Target, the type II restriction enzyme NspV: TILTIEALRTEAAIFSAAESIHPEPLLYGVTDGKAVGTYIEQKFRLYLKEHYEFVQGNSASGIDFPGLLVDVKVTSIRQPQSSCPFKSARQKIFGLGYSLLIFVYDKIDNSTNRTATLNILHTIYVSAERTADFQMTRGIRNILANEGNKDDLIAFMSDRNLPVDEIEAGNVADEILRNPPMQGFLTISNALQWRLQYGRVIERAGQEDGILTVYRNNP

Starting antibody Fv: VH: QVQLVESGGGVVQPGRSLRLSCTASGFTFSDYAMHWVRQAPAKGLEWVAVIWYDGSNKYYADSVKGRFTFSRDNSQDTLYLQLNSLRPEDTAVYYCARHPFYSGSKYGAFDIWGQGTMVTVSS VL: AIRMTQSPSSFSASTGDRVTITCRASQDISSYVAWYQQKSGKAPKFLIYAASTLQSGVPSRFSGSGSGTDFTLTINSLQSEDFATYYCQQYYSTPYTFGQGTRVEIT

This is the structural model for those sequences.
Amino acid sequence: TILTIEALRTEAAIFSAAESIHPEPLLYGVTDGKAVGTYIEQKFRLYLKEHYEFVQGNSASGIDFPGLLVDVKVTSIRQPQSSCPFKSARQKIFGLGYSLLIFVYDKIDNSTNRTATLNILHTIYVSAERTADFQMTRGIRNILANEGNKDDLIAFMSDRNLPVDEIEAGNVADEILRNPPMQGFLTISNALQWRLQYGRVIERAGQEDGILTVYRNNP
Amino acid sequence: QVQLVESGGGVVQPGRSLRLSCTASGFTFSDYAMHWVRQAPAKGLEWVAVIWYDGSNKYYADSVKGRFTFSRDNSQDTLYLQLNSLRPEDTAVYYCARHPFYSGSKYGAFDIWGQGTMVTVSS
Amino acid sequence: AIRMTQSPSSFSASTGDRVTITCRASQDISSYVAWYQQKSGKAPKFLIYAASTLQSGVPSRFSGSGSGTDFTLTINSLQSEDFATYYCQQYYSTPYTFGQGTRVEIT
Repeated sequence: TILTIEALRTEAAIFSAAESIHPEPLLYGVTDGKAVGTYIEQKFRLYLKEHYEFVQGNSASGIDFPGLLVDVKVTSIRQPQSSCPFKSARQKIFGLGYSLLIFVYDKIDNSTNRTATLNILHTIYVSAERTADFQMTRGIRNILANEGNKDDLIAFMSDRNLPVDEIEAGNVADEILRNPPMQGFLTISNALQWRLQYGRVIERAGQEDGILTVYRNNP
Repeated sequence: QVQLVESGGGVVQPGRSLRLSCTASGFTFSDYAMHWVRQAPAKGLEWVAVIWYDGSNKYYADSVKGRFTFSRDNSQDTLYLQLNSLRPEDTAVYYCARHPFYSGSKYGAFDIWGQGTMVTVSS
Repeated sequence: AIRMTQSPSSFSASTGDRVTITCRASQDISSYVAWYQQKSGKAPKFLIYAASTLQSGVPSRFSGSGSGTDFTLTINSLQSEDFATYYCQQYYSTPYTFGQGTRVEIT
């Protein structure tokens, strides 16, 4: 069966529920979030391979499901964030260029039994147009709502230290005027790589168009 | 056909070293965590070590920790177990075994085993 | 580590017999038990996982049951190829541990 985004979301919910109750003895004592994340991504990909056909990604291709333009992110509820490669400053305004499927876990070790449980508390799908930076898009949309001009947009981007030169700032400002961005819901920090923070999408899942609750383990 | 083939066993004196290999074929090797399990003569099975599918994490039984080193080369579909400071109680047939490639209720069971390689440690 | 205790350690049986092997865990391990068959000079063969689910290709005369601490492997109508040593294994926590084995011999 060819994998679709609808099937991906359905299967992610089933996977999240099943994996929340199984012992994970190989995760006992593992404190490295990247190791936990890679482990979950591997299990999910193999889970899908049993019934679905899809183009598989790797770290070199940049995203996990390139045929669907979806990337999987796995993060702890205690500090829900991850990184991704910087491709363009435009990503803070217009989005990453792909959608996100985010698994948010709480890993609980049991030292008596020498095993762990990987509690997936939230699984969230964020459509590509919602992956832009919240503050950047809010400020831009406010400028546009008050009939601001190109110079106002350039000044705002400079004030927020968007990493663009003068020529690119002008090009981006022209693009904003032609195609106003949607409100983004990530927090994206300026760094050598993008640091993506997911607190807002966890809070707003199911309440915003394009930010979908795939799974929630409500205590 | 899915196959695991161990090699490198032999007879050695206590304190010496051996290196065991396990070559995989017929499946996508880099999808699987892999294990070593040993069986002493006239004894039961003893789990020895596991290595994650990408080699990033390794765990050892207490009886071998600090003496044995597990590694993998996914480009050659091969596992290695370096056996250092060998003791007579390490005498066993050593099997490599495959961890199923997906999660769920099979996780931790061993679905494919090699034929084993014999290590004898005696003076 | 979780101890797995099998009983009996051995017994004799005839073809056609119903054979029951038990395995007791030293703590609650839910259903995370596998069973293996090992013939002399050969590697173990995977039979059952999750206490009761047969691996693909295993004859239906094999069945497993149990949960918690007590587990059973049953062979209905023993066949000549079933004379072997059987091991249970817990995969609830590391280190993974096996029972000591049960040898099924021909009468």

Binder residues are marked HC (heavy chain) or LC (light chain) and numbered sequentially along each chain; unmarked residues belong to NspV. At the start, the HC loops covered a largely helical surface including L26, Y39, Q42, L46 and Y47, with charged K49 and E50 alongside. The LC met P23, P25, N113 and T115. All structures and binding effects here were computed, not measured in a laboratory.

## Design 1: HC F101L/K106Y

Both mutations fell in CDR-H3, where HC F101 rested on L46 and HC K106 had no stable partner. The variant's predicted affinity was far lower than that of the starting Fv, the first reference. It could not be placed reliably on NspV, so no contacts explained the drop.

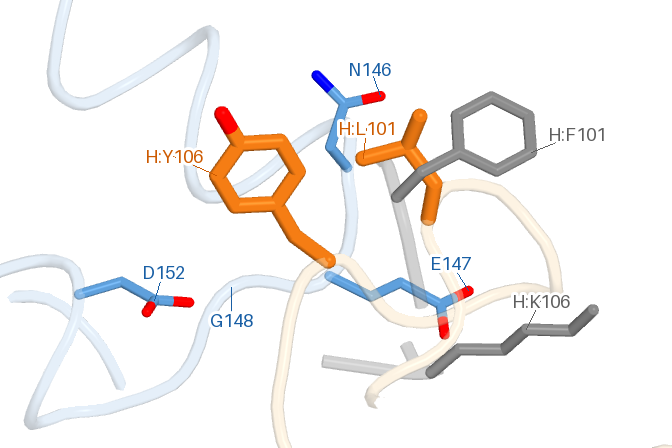
HC F101L/K106Y with the old binder overlaid on the new pose, showing old side chains in gray, new ones in orange and target N146, E147, G148 and D152 in blue. Only one of the repeated predictions is pictured each time, with dashes for its possible hydrogen bonds; the text follows the consensus of the predictions, so the two can differ.

## Design 2: HC F101L/Y107F

HC F101 lay against L46, while HC Y107 touched P25, L26 and Y39 and hydrogen-bonded to Y39. The predicted call was slightly enhanced binding, and this became the reference. HC L101 only grazed K43 and L46, HC F107 settled on H22, and HC W52 picked up L26. Losing the hydroxyl may have let the ring shift, though neither mutation was tested alone.

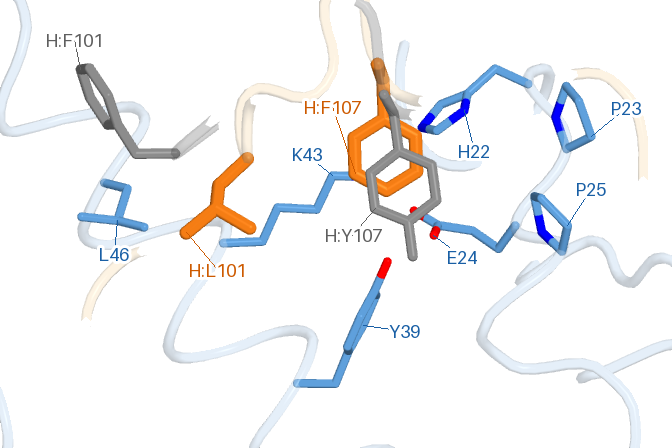
HC F101L/Y107F near target H22, Y39, K43 and L46.

## Design 3: HC L101Y/F107Y

Tyrosines replaced HC L101, which brushed K43 and L46, and HC F107, which sat on H22. Our model suggested that the pair hindered recognition of NspV. HC Y101 met L46, and HC Y107 touched H22, Y39 and K43, restoring the hydrogen bond to Y39. These fuller contacts did not explain the loss.

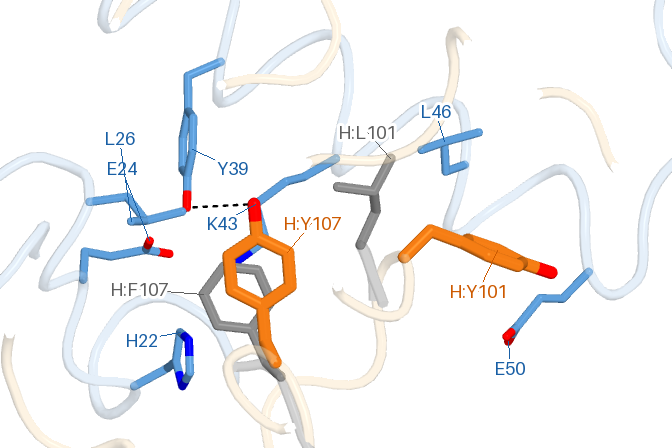
HC L101Y/F107Y near target H22, Y39, K43 and L46.

## Design 4: HC L101W/F107Y

Here tryptophan took the loosely held place of HC L101 by K43 and L46, and HC F107, on H22, again became tyrosine. The computed effect on binding was probably negative. HC W101 leaned on Y39, HC Y107 stayed on H22, and HC Y53 lost its hydrogen bond to the T38 backbone. The bulky indole may have nudged the neighbouring loop.

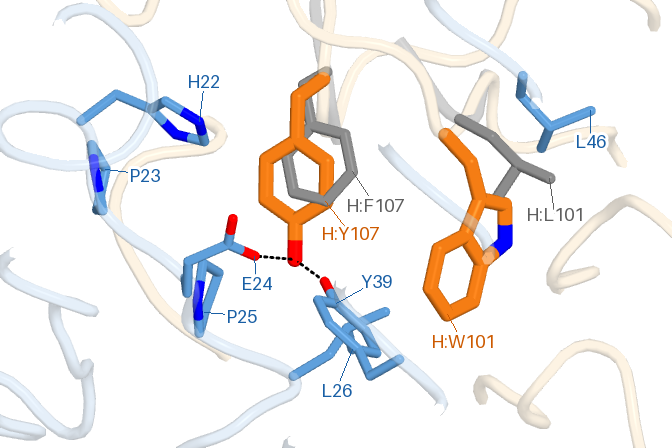
HC L101W/F107Y near target H22, Y39 and L46.

## Design 5: HC S30D/F107Y

HC S30 in CDR-H1 skimmed Q42, and HC F107 touched H22. For this variant, binding was predicted to deteriorate. HC D30 formed a backbone hydrogen bond to Q42, and HC Y107 kept H22. Neither the carboxylate nor the hydroxyl found a hydrogen-bond partner on NspV, so either may have shed water without compensation.

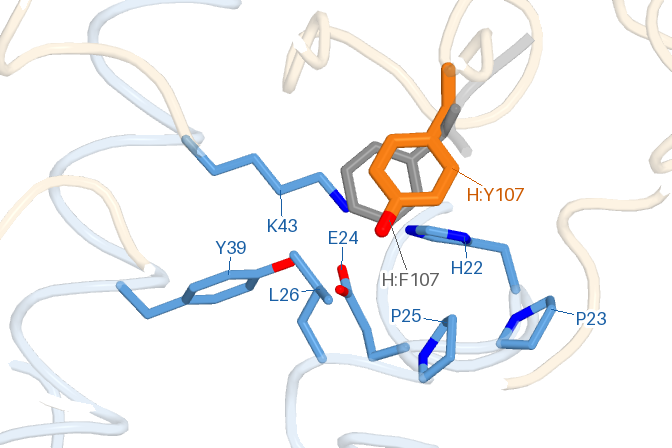
HC F107Y near target H22, P25 and Y39.

## Design 6: HC A33F/N57I

HC A33 in CDR-H1 scarcely reached L26, and HC N57 in CDR-H2 made no lasting contact. Predicted affinity was higher than the reference's, and this design took its place. HC F33 packed against L26 and Y39, HC I57 covered V30, and HC L101 engaged Q42 and K43. The added hydrophobic burial apparently outweighed losses that included the salt bridge from HC D31 to K49.

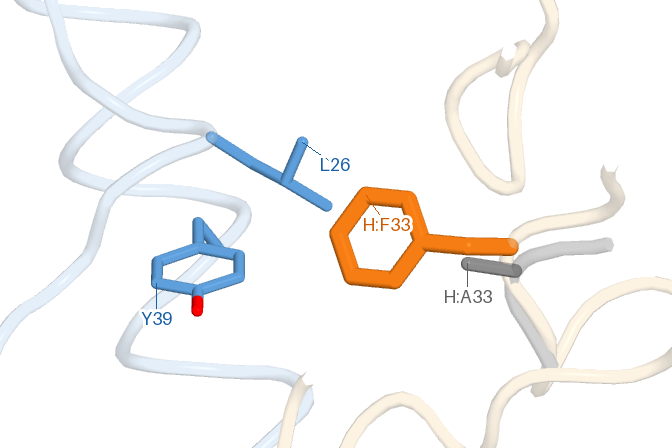
HC A33F beside target L26 and Y39.

## Design 7: HC F33A/F107Y

Two starting residues returned, replacing HC F33, on L26 and Y39, and HC F107, now on H22, P23 and P25. The predicted call was greatly reduced binding. HC A33 hardly reached L26, HC Y107 touched H22 and K43, and HC L101 came away from Q42, K43 and L46. The salt bridge to K49 re-formed but seemingly could not offset the lost packing.

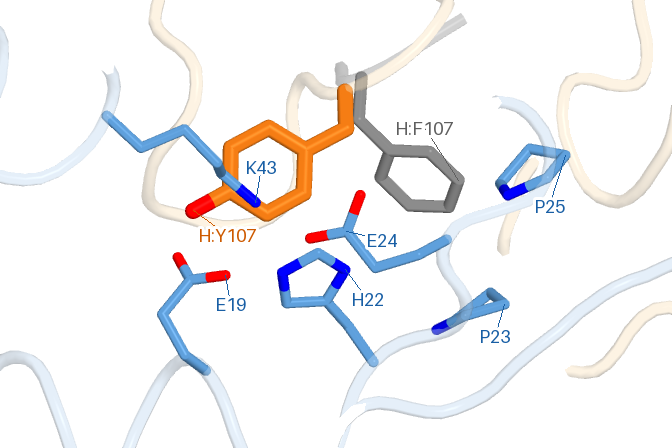
HC F107Y near target H22, P23, P25 and K43.

## Design 8: HC F33A/I57T/F107Y

These mutations altered HC F33 (on L26 and Y39), HC I57 (on V30) and HC F107 (on H22, P23 and P25). Our model suggested that they severely hindered recognition. HC A33 and HC T57 merely brushed L26 and V30, respectively, and HC Y107 held no consistent contact. Weakening several nonpolar patches together was the likely cause.

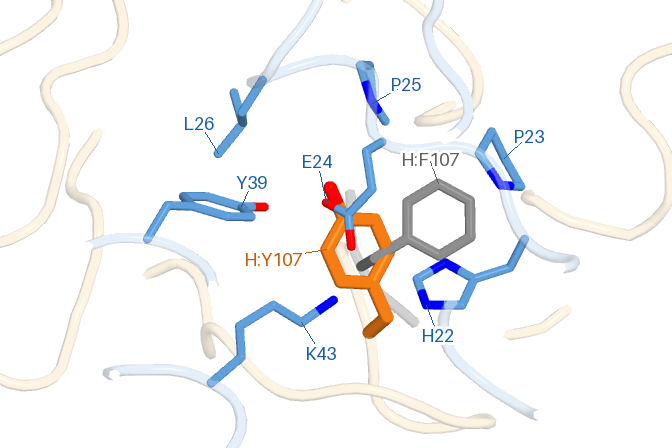
HC F107Y near target H22, P23, P25 and Y39.

## Design 9: HC F33A/I57N/F107W

HC F33 and HC I57, which together covered L26, Y39 and V30, reverted, while tryptophan replaced HC F107 over H22, P23 and P25. The modelled effect on binding was negative. HC A33 only grazed L26 and HC N57 left V30, but HC W107 held H22 and P23. The decline was milder than in designs 7 and 8, perhaps because HC L101 kept its packing.

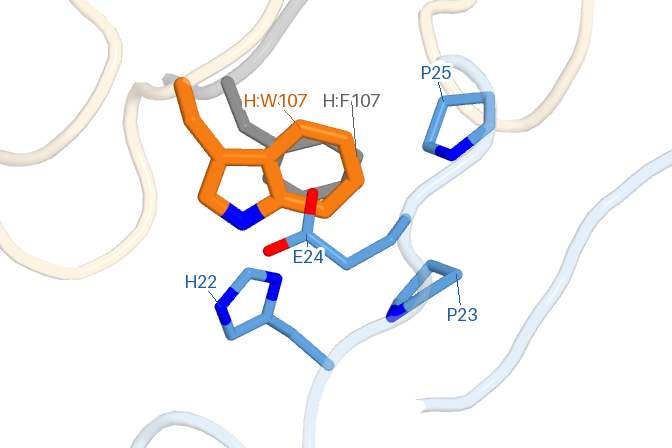
HC F107W near target H22, P23, E24 and P25.

## Design 10: HC S103M/S105P, LC S30R

None of these serines, two in CDR-H3 and one in CDR-L1, had a steady hold on NspV. Binding was predicted to persist about unchanged, so design 6 remained the reference. HC M103 reached F15, A18 and Y47, HC P105 met H22, and LC R30 hydrogen-bonded to the I21 backbone. Losses elsewhere, including contacts of HC V50 and HC W52 with L26, may have cancelled these gains.

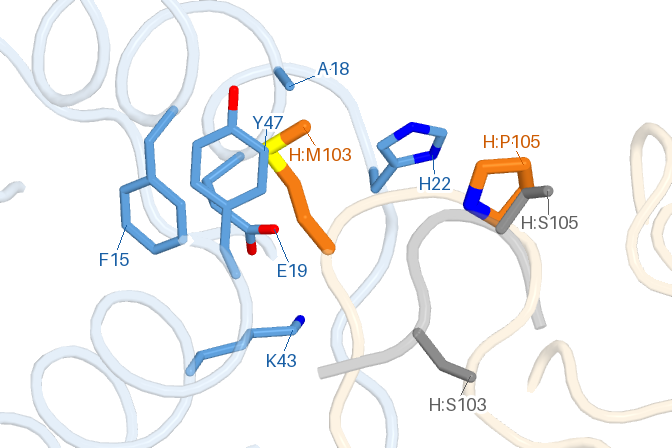
HC S103M/S105P near target F15, A18, H22 and Y47, with the old binder overlaid on the new pose.

## Design 11: HC Y102R/S103M/S105P, LC T94V/Y96F

HC Y102 lay against F15, E19, K43 and Y47, while HC S103 and HC S105 lacked stable partners. In CDR-L3, LC T94 and LC Y96 touched P25, and LC T94 made a backbone hydrogen bond to R114. Predicted affinity rose above the reference's, and all five mutations were carried forward.

HC R102 formed a salt bridge with E50, HC M103 covered F15, A18, E19 and Y47, and HC P105 took over H22 from HC F107. LC F96 spanned P25 and L26, whereas LC V94 made only glancing contacts. Plausibly, methionine filled the patch vacated by tyrosine while arginine added a charge pair, although no single mutation could be credited.

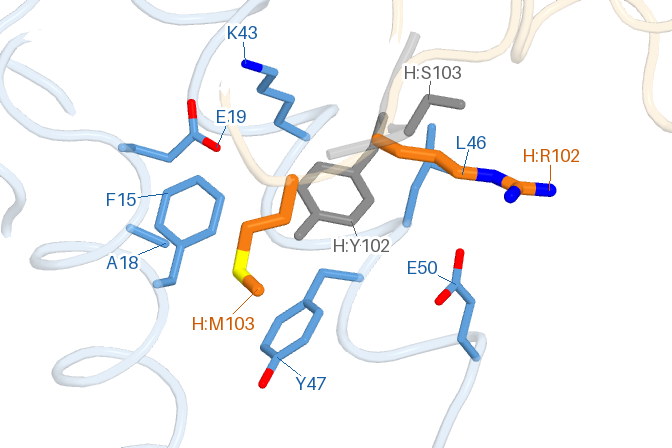
HC Y102R/S103M near target F15, A18, E19, Y47 and E50.

## Design 12: HC F107Y, LC S30R/A50Y

In the new reference, HC F107, LC S30 and LC A50 (in CDR-L2) all lacked persistent contacts. The predicted call was essentially no change in binding, and the reference stood. LC R30 lay on P23, but neither tyrosine engaged NspV. The hydroxyl at HC 107 may have been tolerated because that position no longer pressed on the target.

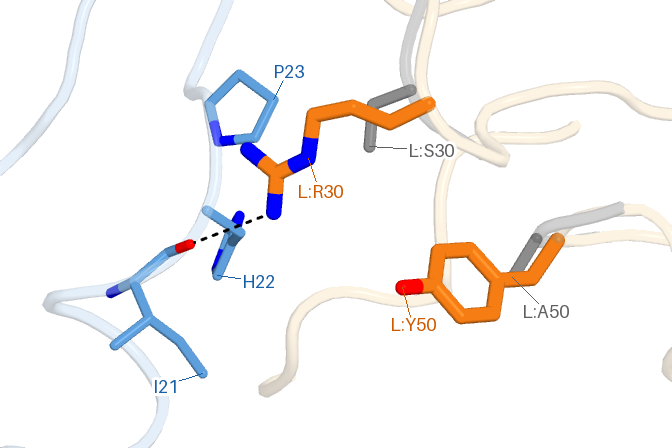
LC S30R/A50Y with target I21, H22 and P23.

## Design 13: HC D31L, LC F96K

HC D31 hydrogen-bonded to Q42, touched L46 and paired with K49, while LC F96 covered P25 and L26. Our model suggested that the mutations strongly hindered recognition, and it yielded no trustworthy pose to inspect. Leucine cannot keep aspartate's polar bonds, and lysine would bring a charge to a nonpolar patch; either could have been responsible.

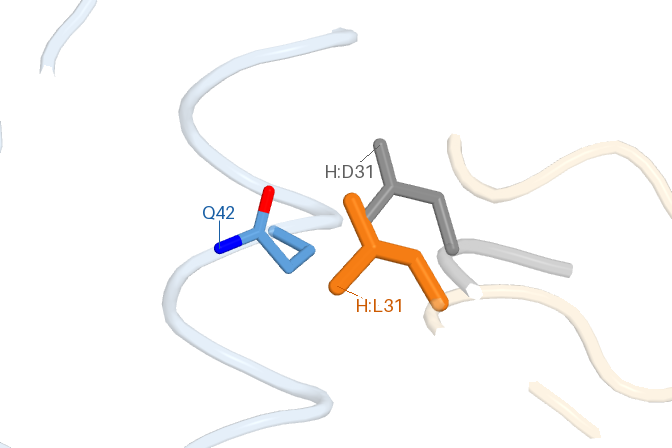
HC D31L and target Q42, with the old binder overlaid on the new pose.

## Design 14: HC F33V

This single mutation shrank HC F33, which sat on L26 and Y39. The computed effect on binding was roughly neutral, and the reference was kept. HC V33 retained L26 but not Y39, and HC W52 and HC H99 closed in on L26. A branched aliphatic side chain thus appeared sufficient here.

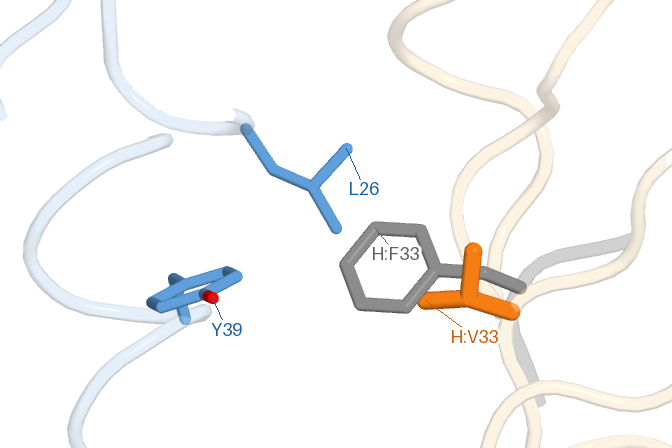
HC F33V beside target L26 and Y39.

## Final design

Design 11 was the best overall, with a confidently modelled interface and far better predicted binding than the start. It carried HC A33F/N57I/F101L/Y102R/S103M/S105P/Y107F and LC T94V/Y96F.

Sequence: VH: QVQLVESGGGVVQPGRSLRLSCTASGFTFSDYFMHWVRQAPAKGLEWVAVIWYDGSIKYYADSVKGRFTFSRDNSQDTLYLQLNSLRPEDTAVYYCARHPLRMGPKFGAFDIWGQGTMVTVSS VL: AIRMTQSPSSFSASTGDRVTITCRASQDISSYVAWYQQKSGKAPKFLIYAASTLQSGVPSRFSGSGSGTDFTLTINSLQSEDFATYYCQQYYSVPFTFGQGTRVEIT

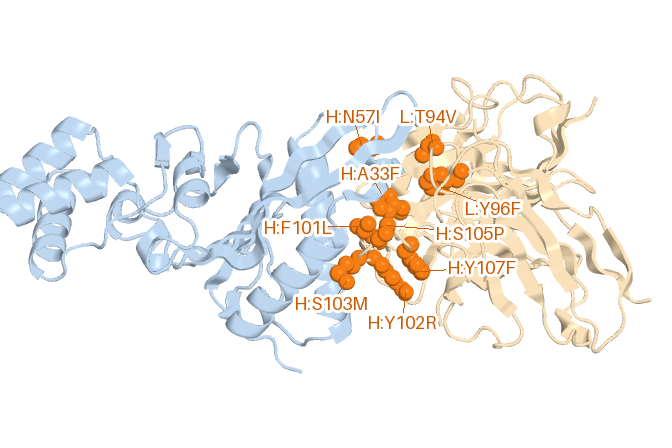
The final complex, with NspV in pale blue, the binder in pale orange and side chains that differ from the start as orange spheres.

## What NspV wants from a binder

The predictions favored hydrophobic cover across the site: phenylalanine or valine at HC 33 on L26, isoleucine at HC 57 on V30, leucine at HC 101 along the helix from Y39 to L46, and phenylalanine at LC 96 on P25 and L26. Methionine at HC 103 and proline at HC 105 extended this cover, though their added contacts did not guarantee a gain. The unchanged aromatics HC W52, HC Y53, HC Y59, LC Y32 and LC Y92 carried much of the remaining interface. Beside them, the favored charges were complementary: an acid at HC 31 for K49 and a base at HC 102 for E50.

The predictions disfavored designs with alanine at HC 33, tyrosine or probably tryptophan at HC 101, tyrosine at HC 107 where phenylalanine had been touching H22, and leucine at HC 31 combined with lysine at LC 96. Nearly all these mutations came in groups, so the preferences at individual positions remain inferences.